Interviewer: The target is a fumarate lyase N-terminal domain-containing protein: PASSESFRIERDTFGELRVPSDKYYGAQTVRSTMNFKIGGASERMPIQVIKAFGILKKAAAEVNKDYGLDTKIADAVILAADEVAAGKLDDHFPLVVWQTGSGTQTNMNVNEVISNRAI

The starting design is a 73-residue minibinder: MEYYRRQLRRILARAKRLAAKFGLPDRVRDAILKVVYYILEGIGYMTEDIVEEFIDQFNELLDFSRIFREANQ

Predicted complex (target, then binder):
Amino acid sequence: PASSESFRIERDTFGELRVPSDKYYGAQTVRSTMNFKIGGASERMPIQVIKAFGILKKAAAEVNKDYGLDTKIADAVILAADEVAAGKLDDHFPLVVWQTGSGTQTNMNVNEVISNRAI
Amino acid sequence: MEYYRRQLRRILARAKRLAAKFGLPDRVRDAILKVVYYILEGIGYMTEDIVEEFIDQFNELLDFSRIFREANQ
Repeated sequence: PASSESFRIERDTFGELRVPSDKYYGAQTVRSTMNFKIGGASERMPIQVIKAFGILKKAAAEVNKDYGLDTKIADAVILAADEVAAGKLDDHFPLVVWQTGSGTQTNMNVNEVISNRAI
Repeated sequence: MEYYRRQLRRILARAKRLAAKFGLPDRVRDAILKVVYYILEGIGYMTEDIVEEFIDQFNELLDFSRIFREANQ
């Protein structure tokens, strides 16, 4: 067969983007990879940073559960965040460390992965 | 990078004070302390952009927790 690539279409305020179907990240992360290719794959965000975000998002979900977030949704978010922190989803974080705004973009990458994993 | 370490230590102290003042659930308090401790140990391989984002996220979380605790007490 010719092509076997698998993509889904996601939409943001700038239009539609092809996002790999087998990845939990979404359109915002794809746009970031299109804008900041400097440094290549060997300079990807260190797993220690990704783990820290996972632990932080878990804490946020715990707080939101007390604020009225549905318990089933909160527990699903917590489980996804635990997978991030355990290193089980490292292939879902393609951003590089040297780009301007990398903290904000990595935060959005983590949010996308956790959200899509939890549903 | 010493500036950001000081800011993270201030966040740690603030989290402890808010937990004592507003009665944060133990699991939330412990999760916050764990993340701050983890970042402090790993700060040497983080850029300023990354550390600033964590500080912003902690401040947002701590403000939300304080407001939420007050509403539920």

How does it sit?

Designer: Its second and third helices cover a largely helical patch, with the target's hydrophobic Val49, Ala52, Phe53, Ile55, Leu56 and Val63 bordered by polar groups. All structures and binding effects here are computed, not measured.

Interviewer: The first replacement in the binder is Gln57Ala. The glutamine touches target Leu56 and Asn107 and hydrogen-bonds to target Lys57. Does this impair binding?

Designer: Yes, predicted binding is severely impaired. No reliable pose emerges, so I can only infer that alanine lacks the necessary reach and polarity.

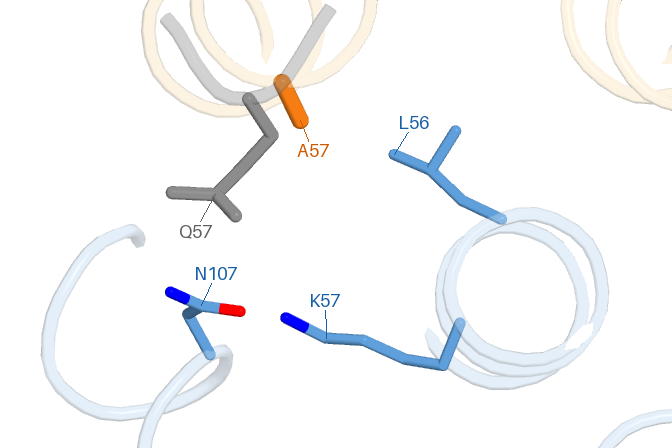
Gln57Ala is shown with the old side chain gray, the new one orange, and target Leu56, Lys57 and Asn107 blue. Dashes in these pictures mark polar contacts in a single prediction; a bond that most other predictions lack is treated as absent in the text.

Interviewer: Binder Val35 touches target Ile55 and Leu56, Tyr38 meets target Gln48, Lys51 and Ala52, and Tyr45 grazes target Pro46. Do Val35Trp, Tyr38Glu and Tyr45Asn together improve binding?

Designer: No, they make predicted binding worse, and the pose is uncertain. Crowding at 35 or losing the aromatic rings could be responsible.

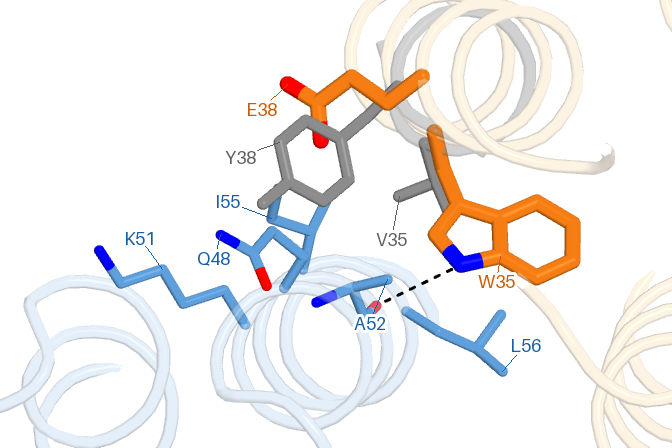
Val35Trp and Tyr38Glu are shown with target Gln48, Lys51, Ala52, Ile55 and Leu56.

Interviewer: Binder Gly42 has no steady contact. Is Gly42Asn predicted to improve on the parent sequence, meaning the best so far?

Designer: Yes, an improvement, and it is carried forward. Asparagine rests against target Gln48, probably extending the interface, and may also steady the helix relative to flexible glycine.

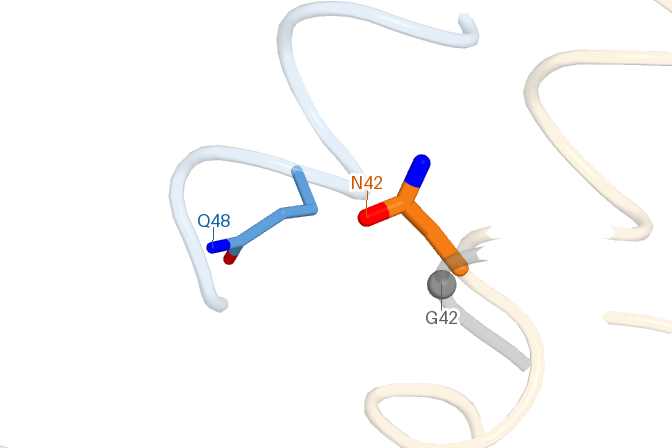
Gly42Asn is shown beside target Gln48.

Interviewer: Back to binder Gln57, beside target Leu56, Lys57 and Asn107. How does Gln57Trp change binding?

Designer: It erodes predicted binding. Tryptophan touches target Leu56 and Ala60, but the hydrogen bond and Asn107 contact go, and binder Leu61 loses target Ala60. Since alanine also fares poorly, glutamine's slender, polar-tipped shape seems to suit this site.

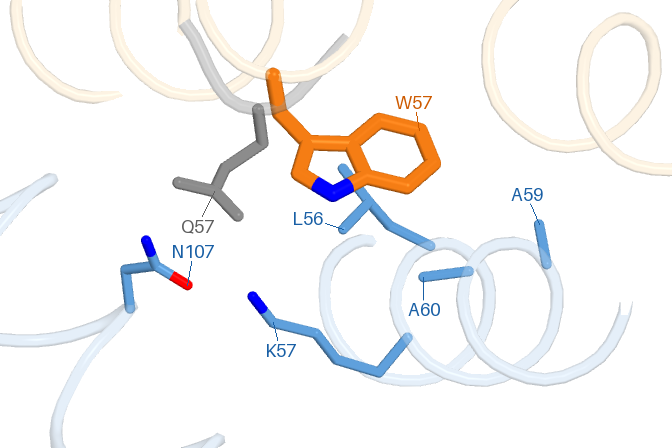
Gln57Trp is shown with target Leu56, Lys57, Ala60 and Asn107.

Interviewer: Binder Tyr45 now lies against target Gln48. Does Tyr45Phe bring stronger binding?

Designer: No, predicted binding matches the parent sequence, so tyrosine stays. Phenylalanine keeps that contact, suggesting the hydroxyl adds little.

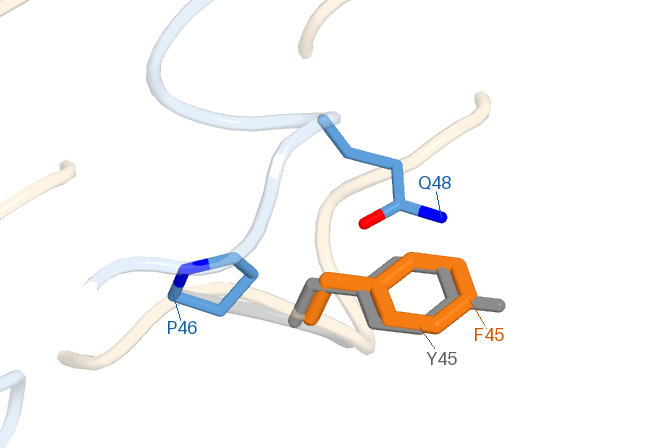
Tyr45Phe is shown near target Pro46 and Gln48.

Interviewer: Binder Ile32 touches target Val63. Does Ile32Trp impair binding?

Designer: No, modelled binding is left intact, though the replacement isn't kept. Tryptophan still meets Val63. Binder Asp49 gains hydrogen bonds to target Ser102, while binder Phe54 and Phe58 lose target Leu56, so gains and losses may cancel.

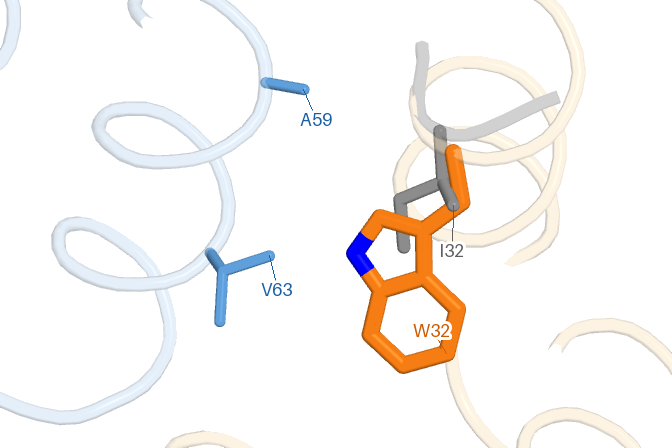
Ile32Trp is shown with target Ala59 and Val63.

Interviewer: The next step combines Asn42Ser, Tyr45Leu and Ile50Leu. The first two positions contact target Gln48, the third target Met45 and Val49. Does binding improve?

Designer: No, it is predicted to worsen. Both leucines keep those contacts, and Leu50 adds target Gly103, but serine only brushes Gln48. Its shorter reach is a plausible cause, although the leucines may contribute.

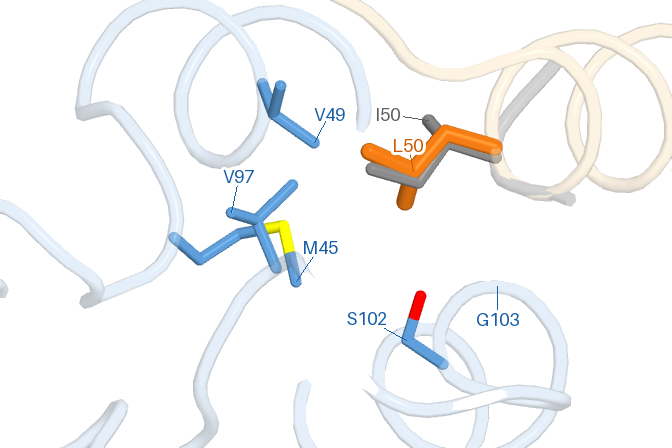
Ile50Leu is shown with target Met45, Val49 and Gly103.

Interviewer: Binder Thr47, in a loop, skims target Val97, Trp98 and Ser102. Is Thr47Ser a predicted improvement?

Designer: No, roughly equal, so threonine stays. Serine skims only Ser102. Such marginal contacts probably contribute little.

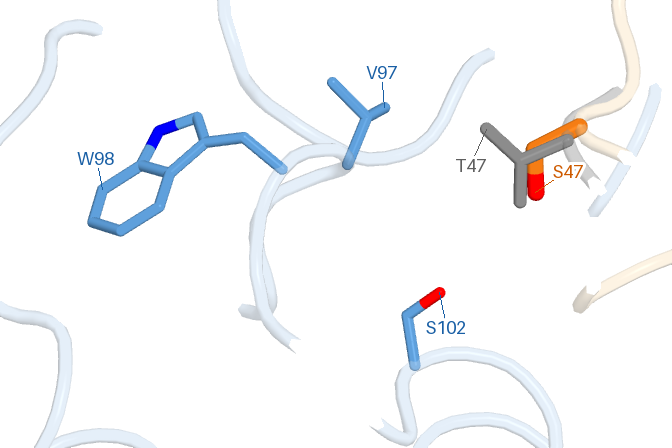
Thr47Ser is shown near target Val97, Trp98 and Ser102.

Interviewer: Binder Val35 sits against target Ile55 and Leu56. Briefly, what does Val35Thr do?

Designer: It leaves predicted binding as is, and isn't adopted. Threonine keeps both contacts, probably because it shares valine's branched shape.

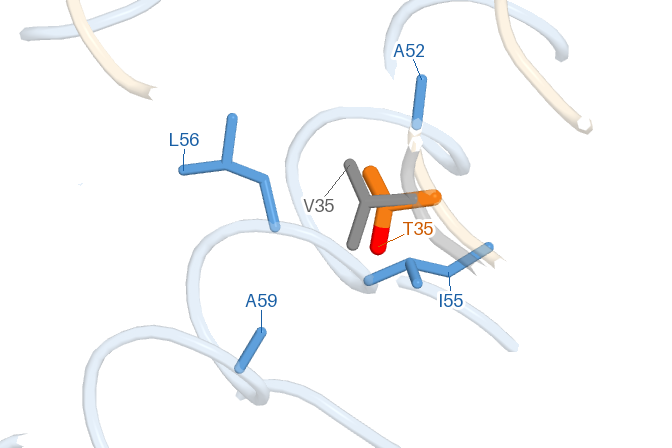
Val35Thr is shown with target Ala52, Ile55, Leu56 and Ala59.

Interviewer: Binder Ala31 touches target Ala59. Met46 grazes target Gln48, Val49 and Ala52, and Asp49 grazes the target's Gly101 region. Do Ala31Leu, Met46Arg and Asp49Gly bring stronger binding?

Designer: No, computed binding weakens sharply, with no dependable pose. Leucine may overfill a tight space, arginine brings charge near hydrophobic surface, and glycine may loosen the helix, but these possibilities can't be separated.

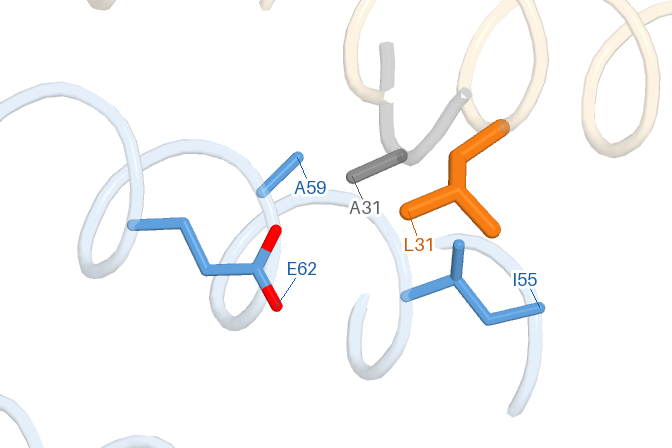
Ala31Leu is shown with target Ile55, Ala59 and Glu62.

Interviewer: Binder Ser65 and Arg69 make no lasting target contact. Do Ser65Ile and Arg69Glu impair binding?

Designer: No, they improve predicted binding, and both join the parent sequence. Isoleucine meets target Val63 and Tyr67, while glutamate touches that tyrosine and hydrogen-bonds to it. Together they probably anchor the end of the third helix, though their individual shares are unknown.

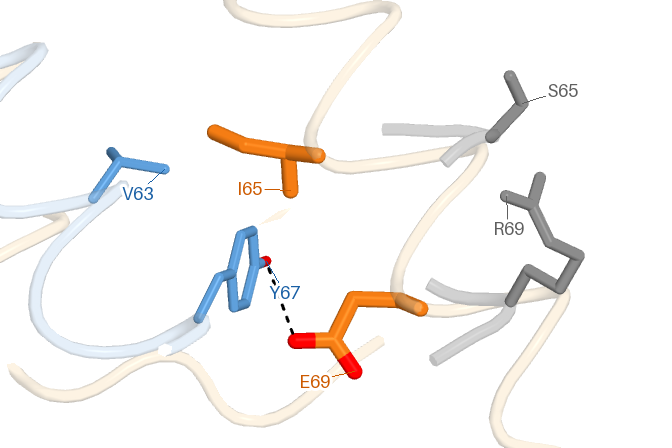
Ser65Ile and Arg69Glu are shown with target Val63 and Tyr67, the old binder overlaid on the new pose.

Interviewer: Binder Glu53 touches target Phe53 and Gly103 and hydrogen-bonds to target Thr104 and Asn107. Binder Phe68 meets target Tyr67. Do Glu53Gly and Phe68Asp improve binding?

Designer: No, they make predicted binding worse. Aspartate still touches Tyr67, but glycine holds none of glutamate's contacts. Losing that polar network is the likelier cause, though it isn't isolated.

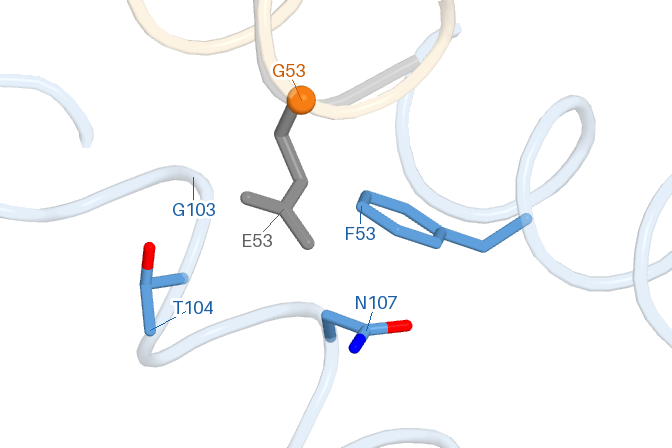
Glu53Gly is shown with target Phe53, Gly103, Thr104 and Asn107.

Interviewer: Binder Tyr38 now contacts target Lys51, Ala52 and Ile55, Phe58 meets target Leu56, and Phe68 meets target Tyr67. Are Tyr38Phe, Phe58Leu and Phe68Gln a predicted improvement?

Designer: Yes, and all three are kept. Each retains its partners, while binder Ile32, Ile50 and Phe64 gain contacts with target Val63, Ser102 and Asn64, respectively. The helices may settle more snugly, but no single replacement can take the credit.

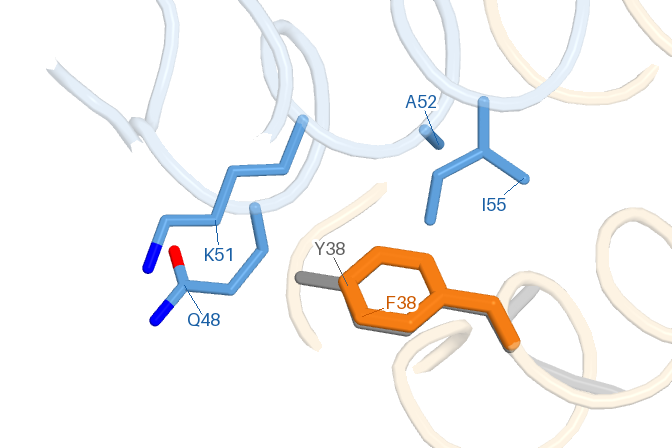
Tyr38Phe is shown with target Gln48, Lys51, Ala52 and Ile55.

Interviewer: Binder Val35 still touches target Ile55 and Leu56, while binder Tyr37 has no steady partner. How do Val35Ala and Tyr37Lys change binding?

Designer: They leave expected binding as is, and neither is kept. Alanine retains both contacts and lysine makes no steady ones, suggesting that 35 needs little bulk and 37 lies outside the interface.

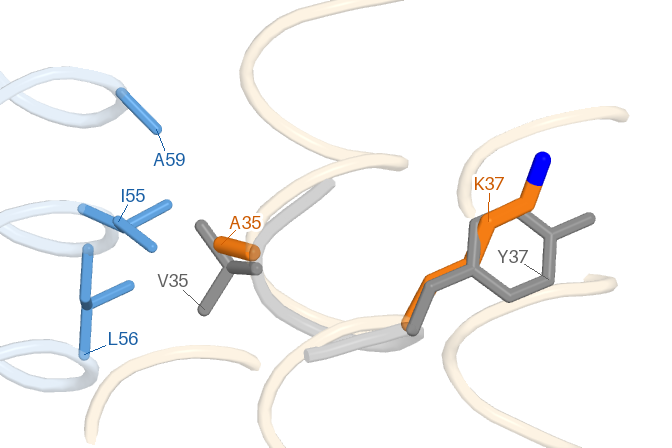
Val35Ala and Tyr37Lys are shown with target Ile55, Leu56 and Ala59.

Interviewer: At that same valine, against target Ile55 and Leu56, does Val35Glu bring stronger binding?

Designer: No, predicted binding matches the parent sequence, which stands. Glutamate keeps both contacts and adds target Ala52. Its hydrocarbon stem may do the packing while the charge points toward water.

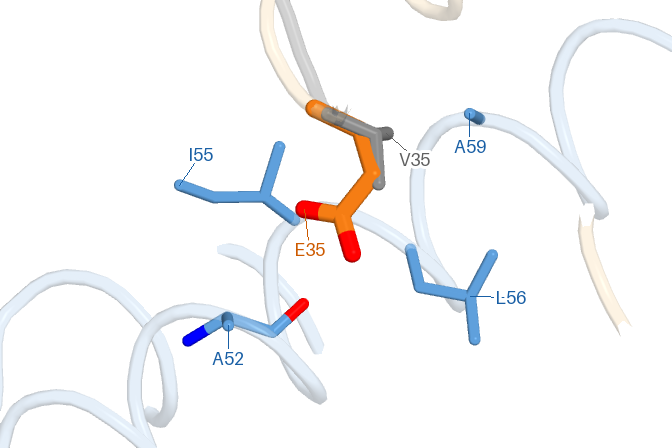
Val35Glu is shown with target Ala52, Ile55, Leu56 and Ala59.

Interviewer: Binder Phe38 covers target Lys51, Ala52 and Ile55, Glu53 hydrogen-bonds to target Thr104 and Asn107, and Phe54 nestles among target Val49, Ala52, Phe53 and Leu56. Do Phe38Asn, Glu53Asp and Phe54Lys impair binding?

Designer: Yes, predicted binding is greatly impaired. Asparagine loses target Lys51, the shorter aspartate touches only target Gly103, and lysine loses target Val49. Binder Arg27 also loses its salt bridge to target Glu62. Lost hydrogen bonds, reduced aromatic packing and a charge in the hydrophobic center could all contribute.

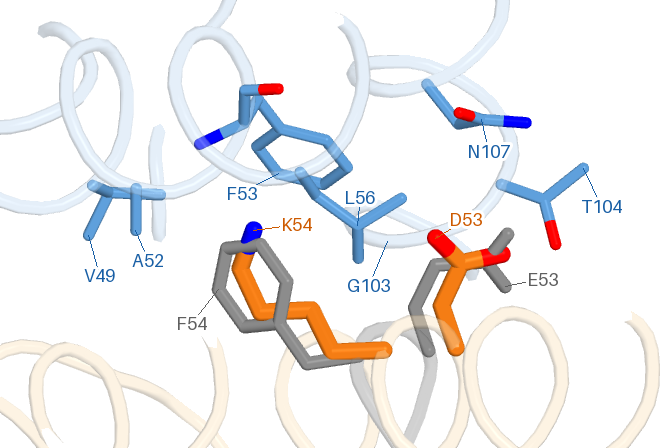
Glu53Asp and Phe54Lys are shown with target Val49, Phe53, Leu56, Gly103, Thor104 and Asn107.

Interviewer: Which design ranks best overall?

Designer: The one carrying Tyr38Phe, Gly42Asn, Phe58Leu, Ser65Ile, Phe68Gln and Arg69Glu. It has a confidently modelled interface and is predicted to bind far better than the start: MEYYRRQLRRILARAKRLAAKFGLPDRVRDAILKVVYFILENIGYMTEDIVEEFIDQLNELLDFIRIQEEANQ

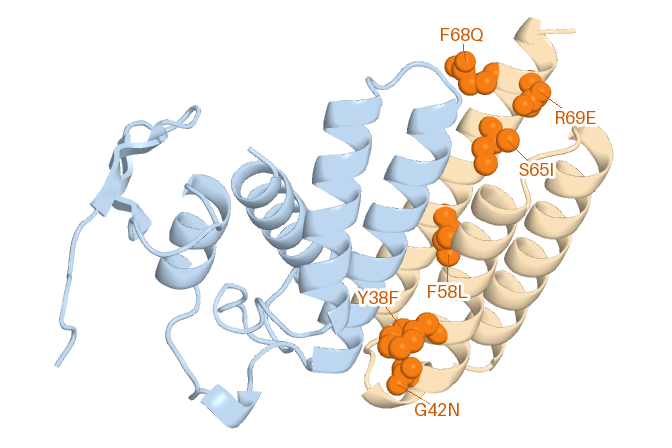
The final complex is shown with the target pale blue, the binder pale orange, and side chains differing from the start as orange spheres.

Interviewer: What does this target want from a binder?

Designer: The predictions favor a hydrophobic center, with binder Phe38, Ile50, Phe54, Leu58 and Leu61 covering the target's surface from Met45 to Val63. Beside it they favor long polar side chains: Gln57 near target Leu56 and Asn107, and probably Glu53, reaching target Thr104 and Asn107.

At the edges, they favor binder Asn42 against target Gln48 and the Ile65 and Glu69 pair by target Val63 and Tyr67. Binder Arg27 supplies salt bridges to target Glu62 and Asp66. Binder positions 32, 45 and 47 tolerate some change, and 35 accepts threonine, alanine or glutamate.

They argue against alanine or tryptophan at binder position 57. Less certainly, because those replacements come in groups, they disfavor bulk at 31 or 35, polar residues replacing the ring at 38, shortening 53, and a charge at 54.